The target is the ABM domain-containing protein from Hypocrea atroviridis.

Target sequence: MADKQAHEIIVVYFKDGIDYKEQLDTMKQIGINSSKTDGFISREMFHCEPDNRWVDYFIWRDMAAADESIKNSKVIPGATELFAKIDSDKSVWSRYYKVVDE

Starting antibody Fv, with heavy (HC) and light (LC) chains each numbered sequentially: VH: QVQLVQSGAEVKKPGSSVKVSCKASGGTLSYHRVSWVRQAPGQGLEWMGGIYPAYGTANYAQKFQGRVTITADESTSTAYMELSSLRSEDTAVYYCAREDWIENNRGLPTLMGMAIWGQGTTVTVSS VL: QSALTQPASVSASPGQSITISCTGTSSDVRRLLSVSWYQQHPGKAPKLLIFDVKHRPSGVSHRFSGSKSGNTASLTISGLQAEDEADYYCSSIARNDRYVFGTGTKVTVL

Folding the sequences together gives this model.
Amino acid sequence: MADKQAHEIIVVYFKDGIDYKEQLDTMKQIGINSSKTDGFISREMFHCEPDNRWVDYFIWRDMAAADESIKNSKVIPGATELFAKIDSDKSVWSRYYKVVDE
Amino acid sequence: QVQLVQSGAEVKKPGSSVKVSCKASGGTLSYHRVSWVRQAPGQGLEWMGGIYPAYGTANYAQKFQGRVTITADESTSTAYMELSSLRSEDTAVYYCAREDWIENNRGLPTLMGMAIWGQGTTVTVSS
Amino acid sequence: QSALTQPASVSASPGQSITISCTGTSSDVRRLLSVSWYQQHPGKAPKLLIFDVKHRPSGVSHRFSGSKSGNTASLTISGLQAEDEADYYCSSIARNDRYVFGTGTKVTVL
Repeated sequence: MADKQAHEIIVVYFKDGIDYKEQLDTMKQIGINSSKTDGFISREMFHCEPDNRWVDYFIWRDMAAADESIKNSKVIPGATELFAKIDSDKSVWSRYYKVVDE
Repeated sequence: QVQLVQSGAEVKKPGSSVKVSCKASGGTLSYHRVSWVRQAPGQGLEWMGGIYPAYGTANYAQKFQGRVTITADESTSTAYMELSSLRSEDTAVYYCAREDWIENNRGLPTLMGMAIWGQGTTVTVSS
Repeated sequence: QSALTQPASVSASPGQSITISCTGTSSDVRRLLSVSWYQQHPGKAPKLLIFDVKHRPSGVSHRFSGSKSGNTASLTISGLQAEDEADYYCSSIARNDRYVFGTGTKVTVL
């Protein structure tokens, strides 16, 4: 359990009226904040232009680290403004263990 | 249930300072931002500033910058607001409020704003 | 002038519906990305009714609903009841994690 990495996938949509540069800047700030959190391993982000949808992909040391990162993300200074831009109704947040098919 | 309990009413002279406390009971201020909001008699609500207690970092409305100091003691679940150089226009009820978040079944938090309010502290500034 | 403007008062009879507007007038809040609505009875602390434009906290009546169009957010109270007589404030998140409150609306039940 403690050795199993948590794979966190967040599908992010932004609210109307937020242009690509502001979306990208917001995603970058989230990454900077997350990279300073205990248990952080890696992060990649992806953007689908036709649907204006982001995928934010984190790997954490374990599920406990992923759980703690969520608690901390809400109280880092600037969090209120950052989360106000995200459409939480459309966005999806999920965590996984990797499945090895072999 | 979480409650915010504020210190009692105060009568102050112009030029002095007041410090109002806000203690959480039945819950915590950790992982929550705390705001201070005032309301002068017959007037609307006015946001003064807020603090992230876990970081000790506060921010203020421009109108109050330089006169207000907001602090928190996470170990006692208490936030404080100190307003200096008091004037008669500072006569108001002062509220503390805790920000909350909703966790949906998909785990993405949604900001609720100021969900929990203290009872208010009346500060009267008179000569 | 306040960056969020509301009508000073609105009145209607029991059972009717009313709508309270909240218009963002400064660049800091005119996008109205995350609008909350608060109800305040005389002598009481404000109570959160609506957050993030349209969502209700647990325990808030479905008679309260919120919406937004352009630079204007709206609170609708349907089936107006005597206990709805109160002051109502919108608020929005502004730059640097600040909040701004609207000018307030007194609702009178005739």

Binding has not been measured; all structures and outcomes here are computational predictions.

## Design 1: HC Tyr31

The first design has histidine in place of HC Tyr31, a CDR-H1 residue that hydrogen bonds to target Glu68 and rests against target Lys71. Predicted affinity is essentially unchanged, and the starting Fv remains the incumbent. The smaller ring only grazes this helix, which suggests that the tyrosine's contacts contribute little.

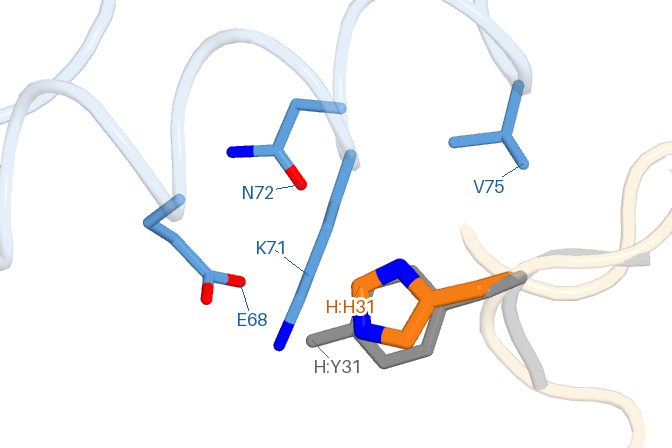
Histidine in place of HC Tyr31, with the old side chain gray, the new one orange, and target Glu68, Lys71, Asn72 and Val75 blue. In every panel, a dashed line is a polar contact in that particular model; the text goes by what most predictions agree on, which may be fewer bonds.

## Design 2: HC Thr57, HC Leu111 and LC Arg31

This design combines tyrosine in place of HC Thr57, threonine in place of HC Leu111 and histidine in place of LC Arg31. The original HC residues touch target Pro77 and Thr80, respectively, and the arginine forms a salt bridge with target Glu22. Predicted affinity holds steady, so none is kept. The tyrosine still meets target Pro77, but the other two new residues make no lasting contact. New hydrogen bonds from HC Tyr52 to the target backbone may offset those losses.

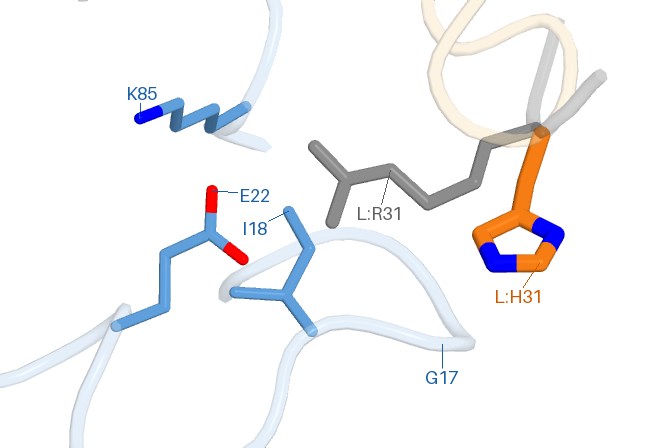
Histidine in place of LC Arg31, shown with target Ile18, Glu22 and Lys85.

## Design 3: LC Asp97

Leucine goes in place of LC Asp97, whose side chain reaches from CDR-L3 to hydrogen bond with the backbone of target Gly78, Thr80 and Glu81. Predicted affinity decreases, and the incumbent stays. Leucine lies against target Pro77, Gly78 and Glu81 and bonds only through its own backbone. A bulky nonpolar group probably suits this spot poorly, since the start of a helix exposes backbone amides that favor water or a polar partner.

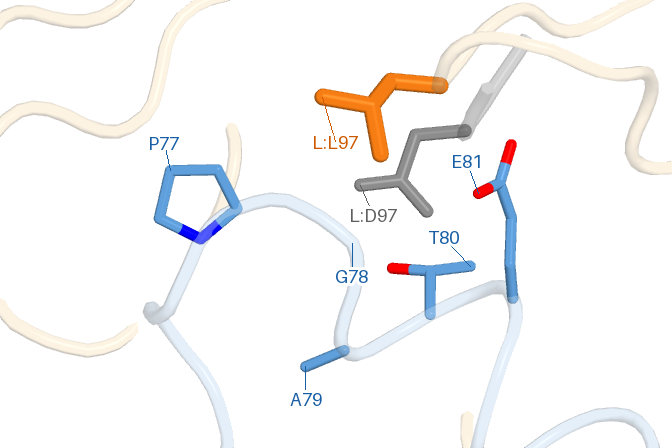
Leucine in place of LC Asp97, beside target Pro77 through Glu81.

## Design 4: LC Ile93

Here tyrosine stands in place of LC Ile93, a CDR-L3 residue in contact with target Thr80. With no appreciable shift in predicted affinity, the mutation is dropped. The larger ring reaches only the same threonine, which loses its hydrogen bonds to HC Tyr52 and HC Glu99. A new contact between HC Leu108 and target Ile86 may compensate.

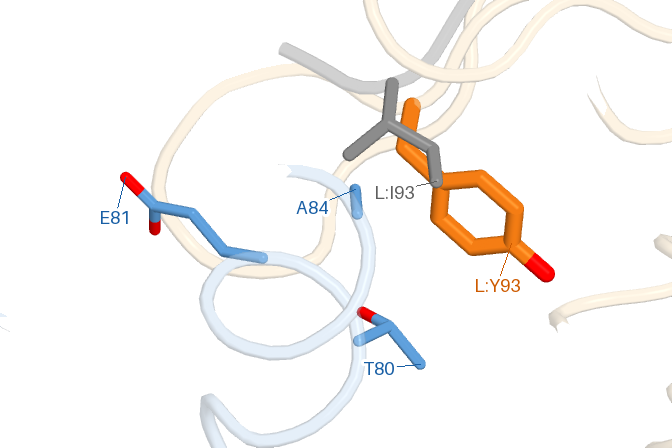
Tyrosine in place of LC Ile93, with target Thr80, Glu81 and Ala84.

## Design 5: HC Thr110

The mutation is valine in place of HC Thr110, a CDR-H3 residue that touches and hydrogen bonds to target Ser88. Predicted affinity increases, and this design becomes the incumbent. Valine has a similar shape but no hydroxyl, and it only brushes the serine. HC Glu99 also loses its bond to target Thr80. However, HC Arg106 gains contacts with target Asp89 and Lys90, and HC Leu108 with target Val92, so the benefit may come from the surrounding loop settling closer to the target.

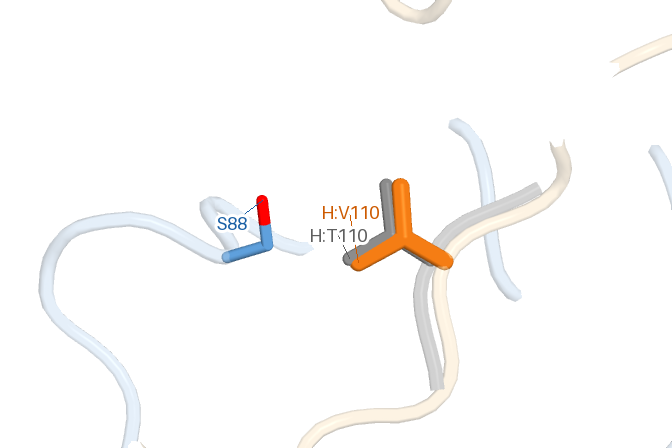
Valine in place of HC Thr110, near target Ser88.

## Design 6: HC Thr57

The new incumbent receives serine in place of HC Thr57, which leans on target Pro77 from CDR-H2. Predicted affinity stays level, and threonine is retained. Lacking the methyl group, serine scarcely reaches the proline. Because tyrosine is also tolerated in Design 2, this position appears to matter little.

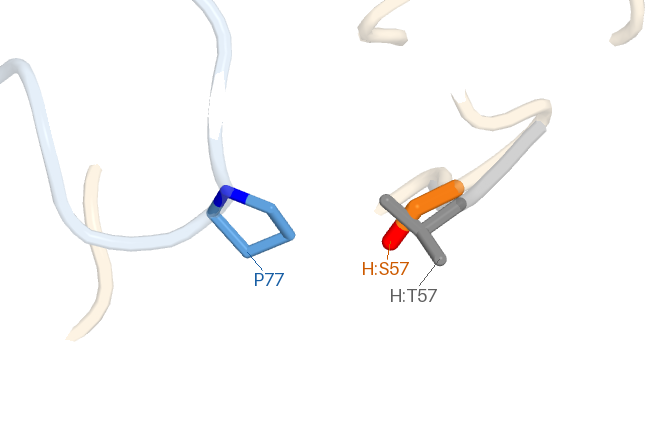
Serine in place of HC Thr57, near target Pro77.

## Design 7: HC Leu108

This design puts phenylalanine in place of HC Leu108, which sits in CDR-H3 against target Ser88, Ser91, Val92 and Trp93. The result is an increase in predicted affinity, and the mutation joins HC Val110 in the incumbent. The ring keeps those contacts and extends to target Phe83 and Ile86. It probably fills a hydrophobic recess between helix and strand more completely than leucine does, outweighing the loss of packing between HC Arg106 and target Asp89.

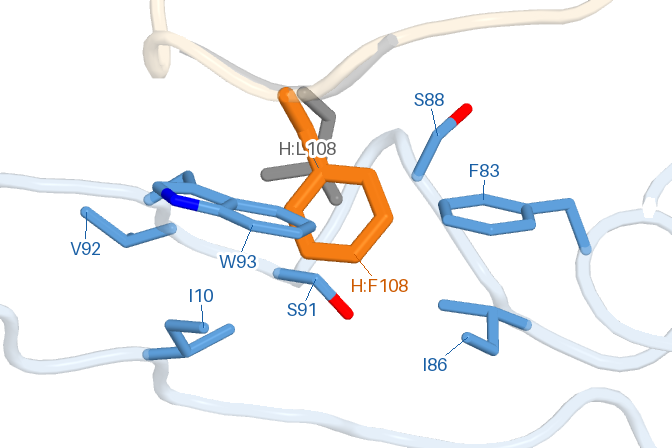
Phenylalanine in place of HC Leu108, among target Ile10, Phe83, Ile86, Val92 and Trp93.

## Design 8: HC Tyr55

Leucine is tested in place of HC Tyr55, a CDR-H2 residue that covers target Val75, Ile76 and Pro77. Predicted affinity barely moves, leaving the incumbent as it is. Leucine makes only glancing contact with target Val75 and Pro77, while HC Phe108 picks up target Ile10. The tyrosine's packing seems either modest in value or readily offset.

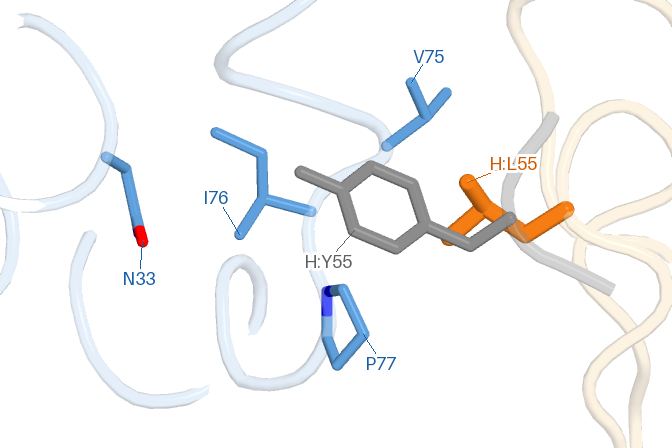
Leucine in place of HC Tyr55, with target Val75, Ile76 and Pro77.

## Design 9: HC Leu111, LC Ile93 and LC Asp97

The mutations are tryptophan in place of HC Leu111, arginine in place of LC Ile93 and glutamate in place of LC Asp97. All three original residues contact target Thr80, and both LC residues also reach target Glu81. Predicted affinity is about the same, and the set is not adopted. Tryptophan and arginine both touch target Thr80, while glutamate moves its hydrogen bonding to the backbone of target Gly78. Extra bulk around the threonine apparently brings no net benefit.

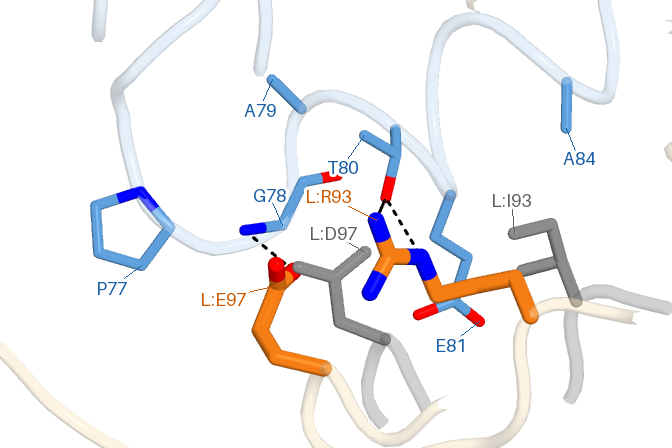
Glutamate in place of LC Asp97 and arginine in place of LC Ile93, with target Pro77 through Glu81 and Ala84.

## Design 10: HC Arg33, Tyr52 and Arg106

This design carries asparagine in place of HC Arg33, histidine in place of HC Tyr52 and lysine in place of HC Arg106. The first two original residues hydrogen bond to target Thr80, and the third binds along target Asp89, Ser91, Val92 and Trp93. No clear change in predicted affinity follows, so the incumbent stands. Asparagine and histidine both contact target Val75, where a bond from histidine to the backbone may replace some of the lost bonding. Lysine reproduces the arginine's contacts, including a backbone-to-backbone bond with target Trp93.

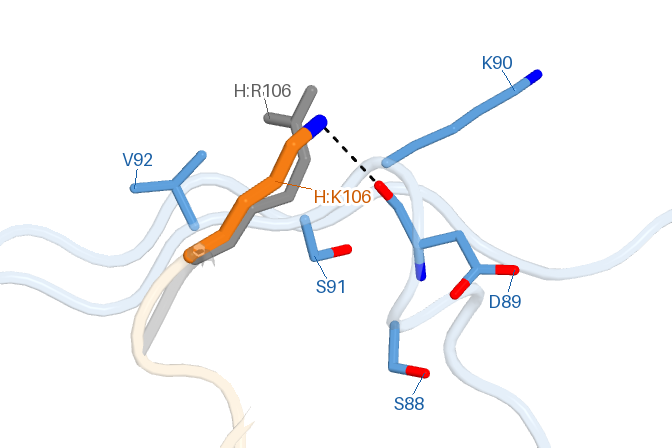
Lysine in place of HC Arg106, along target Ser88 through Val92.

## Design 11: HC Tyr55

Valine now goes in place of HC Tyr55, removing the ring that lies over target Val75, Ile76 and Pro77. Predicted affinity is effectively unaltered, and tyrosine stays. Valine merely skims target Val75. Together with Design 8, this suggests that an aromatic residue is dispensable here.

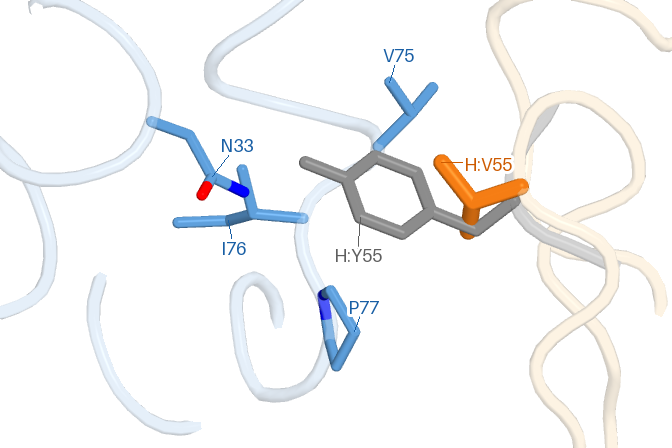
Valine in place of HC Tyr55, with target Val75, Ile76 and Pro77.

## Design 12: HC Tyr31, HC Glu99 and LC Asp97

Serine in place of HC Tyr31 accompanies aspartate in place of HC Glu99 and asparagine in place of LC Asp97. In the incumbent, HC Tyr31 contacts target Glu68 and Lys71, HC Glu99 hardly reaches target Thr80, and LC Asp97 bonds to the backbone of target Thr80 and Glu81. The combination leaves predicted affinity level and is discarded. Serine loses the tyrosine's contacts, and aspartate remains marginal. Asparagine still bonds to target Glu81 and removes a negative charge beside it, so small gains and losses may cancel.

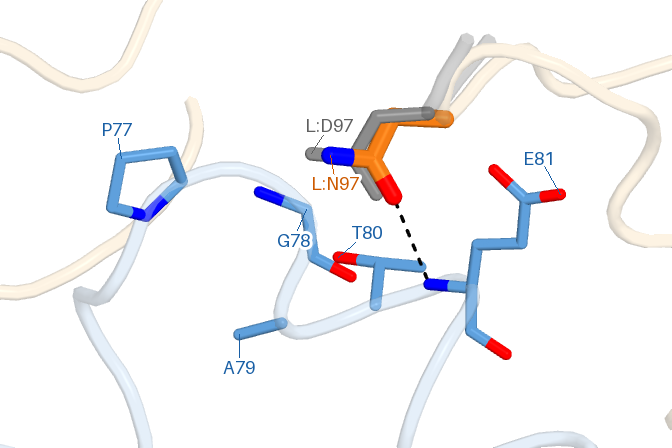
Asparagine in place of LC Asp97, beside target Pro77 through Glu81.

## Design 13: LC Asp97

Alanine in place of LC Asp97 deletes the carboxylate that bonds to the backbone of target Thr80 and Glu81. Predicted affinity shows no real change, and aspartate is retained. Alanine still touches target Gly78 and bonds to target Glu81 through its own backbone. The carboxylate's bonds may be worth little more than the cost of approaching another acid. The decrease in Design 3 therefore more likely reflects leucine's nonpolar bulk than the missing bonds, although the incumbent has since changed.

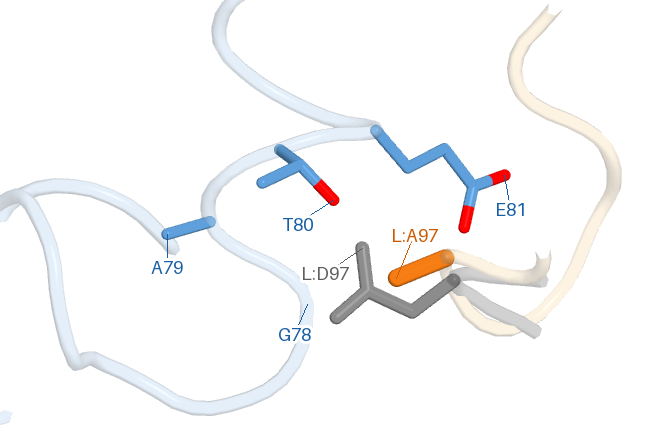
Alanine in place of LC Asp97, beside target Gly78 through Glu81.

## Design 14: HC Pro109

This design has leucine in place of HC Pro109, a CDR-H3 residue nestled against target Ile70, Lys74, Phe83 and Trp93. Predicted affinity remains comparable, so the mutation is not kept. Leucine touches the same residues, and neighboring HC Phe108 gains target Ile10. Nonpolar surface seems more important here than proline's rigidity.

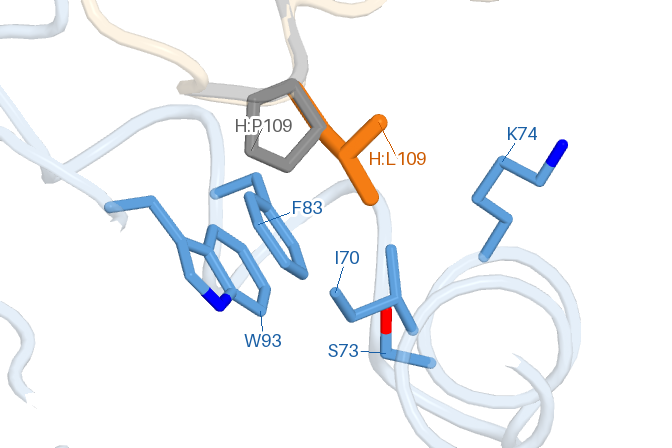
Leucine in place of HC Pro109, among target Ile70, Lys74, Phe83 and Trp93.

## Design 15: HC Trp101, HC Pro109 and LC Arg30

Phenylalanine in place of HC Trp101 is combined with leucine in place of HC Pro109 and glycine in place of LC Arg30. Both original HC residues contact target Lys74 and Phe83, whereas the CDR-L1 arginine has no persistent partner on the target. Predicted affinity increases, and all three mutations enter the incumbent.

Phenylalanine preserves the tryptophan's contacts, leucine meets target Lys74, Phe83 and Trp93, and glycine stays out of contact. HC Tyr31, Glu99 and Phe108 gain packing, while LC Arg31 no longer sits close to the like-charged target Lys85. The HC pair may fit the hydrophobic patch better together, or the glycine may relax CDR-L1. Leucine alone is neutral and the others are not tested separately, so no single mutation can be credited.

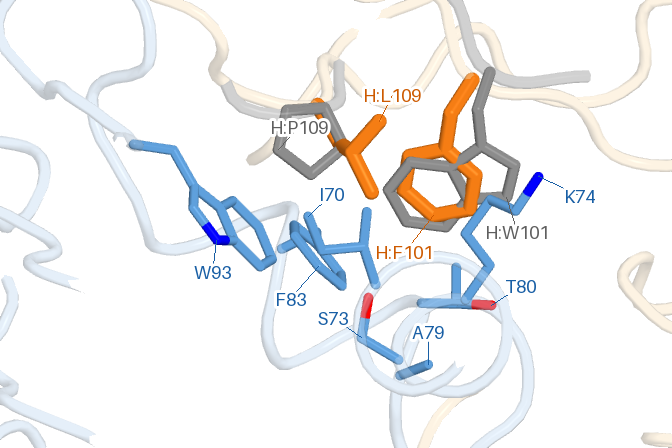
Leucine in place of HC Pro109 and phenylalanine in place of HC Trp101, with target Ile70, Lys74, Phe83 and Trp93.

## Design 16: HC Tyr52, HC Tyr55 and LC Arg31

The design has isoleucine in place of HC Tyr52, alanine in place of HC Tyr55 and serine in place of LC Arg31. Both tyrosines cover target Val75 and Pro77, HC Tyr52 also hydrogen bonds to target Ala79 and Thr80, and the arginine pairs with target Glu22. Predicted affinity decreases, and the incumbent is kept. Isoleucine touches only target Val75, alanine hardly reaches it, and the salt bridge disappears. Since the other two positions tolerate earlier mutations, losing the polar ring at HC position 52 is a plausible cause, though the losses may simply accumulate.

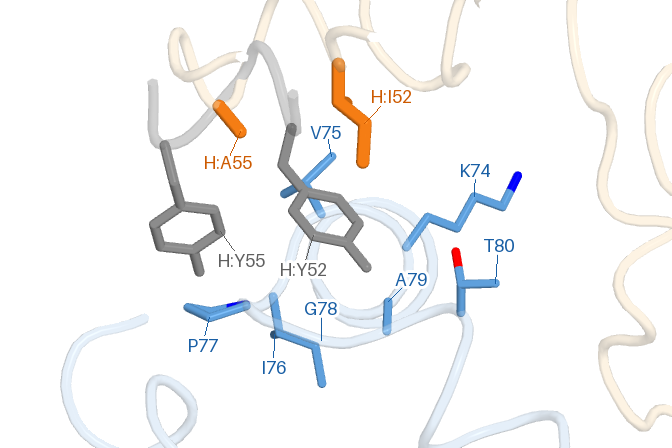
Isoleucine in place of HC Tyr52 and alanine in place of HC Tyr55, along target Lys74 through Thr80.

## Design 17: HC Phe108

Tyrosine is placed in the CDR-H3 loop in place of HC Phe108, whose contacts include target Ile10, Phe83, Ile86, Ser88 and Trp93. The effect on predicted affinity is negligible, and phenylalanine remains. Tyrosine retains every partner except target Ser88. The aromatic ring seems to supply the useful packing, with the hydroxyl merely tolerated.

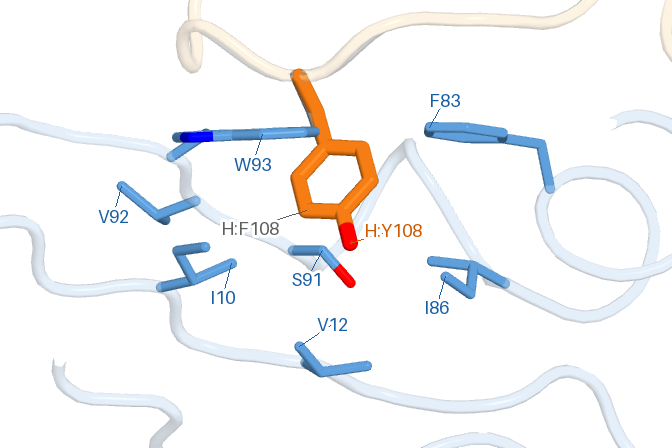
Tyrosine in place of HC Phe108, among target Ile10, Phe83, Ile86, Val92 and Trp93.

## Design 18: HC Tyr31, LC Asp97 and LC Tyr99

This design introduces isoleucine in place of HC Tyr31, serine in place of LC Asp97 and asparagine in place of LC Tyr99. The HC tyrosine contacts target Glu68, Lys71 and Asn72, the aspartate bonds to target Thr80 and Glu81, and the LC tyrosine rests on target Thr80. A decrease in predicted affinity leaves the incumbent unchanged. Isoleucine only grazes the target and asparagine makes no stable contact, while serine bonds to the backbone of target Gly78 and Glu81. Given the earlier tolerance at the other two positions, losing LC Tyr99 may be responsible, but no design isolates it.

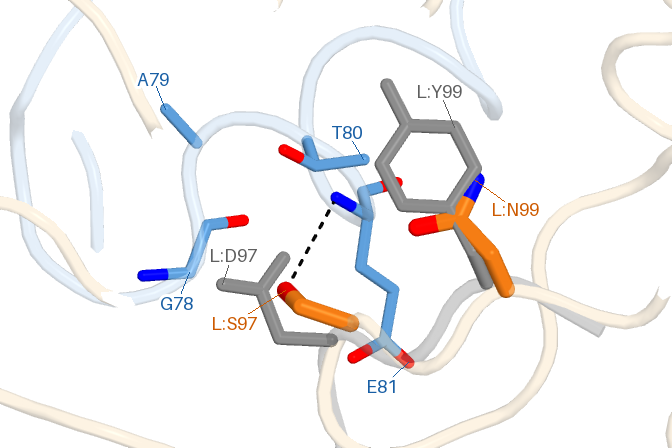
Serine in place of LC Asp97 and asparagine in place of LC Tyr99, with target Gly78 through Glu81.

## The final design and what the predictions favor

Design 15 is the best overall, with a large increase in predicted affinity over the starting Fv. Its mutated residues are HC Phe101, Phe108, Leu109 and Val110, and LC Gly30.

Final sequence: VH: QVQLVQSGAEVKKPGSSVKVSCKASGGTLSYHRVSWVRQAPGQGLEWMGGIYPAYGTANYAQKFQGRVTITADESTSTAYMELSSLRSEDTAVYYCAREDFIENNRGFLVLMGMAIWGQGTTVTVSS VL: QSALTQPASVSASPGQSITISCTGTSSDVGRLLSVSWYQQHPGKAPKLLIFDVKHRPSGVSHRFSGSKSGNTASLTISGLQAEDEADYYCSSIARNDRYVFGTGTKVTVL

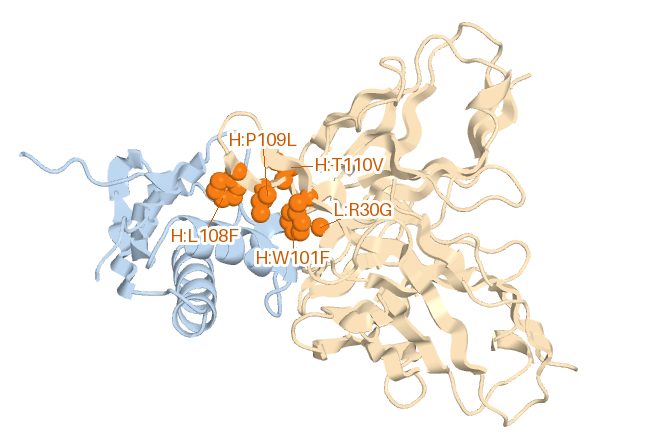
The whole final complex, with the target pale blue, the binder pale orange and the side chains that differ from the start as orange spheres.

The predictions chiefly favor a hydrophobic CDR-H3 against the patch around target Phe83, Ile86 and Trp93. HC position 108 does best with an aromatic ring, and HC position 110 does better with valine than threonine despite losing a hydrogen bond. HC Phe101 and Leu109 suit the adjoining surface, although their benefit appears only in combination with LC Gly30. Arginine or lysine at HC position 106 lies along the target strand.

Around target Val75 through Glu81, the predictions favor keeping a hydrogen-bonding ring at HC position 52 and tyrosine at LC position 99, though both inferences rest on combined mutations. LC position 97 accepts small or polar residues, while HC positions 31, 55 and 57 tolerate several replacements. The modelled interface also has salt bridges from LC Asp52 to target Lys15 and from LC Lys54 to target Asp89, neither tested by mutation. The changes to avoid, on these predictions, are leucine at LC position 97 and the simultaneous removal of several aromatic and polar contacts around this stretch of the target.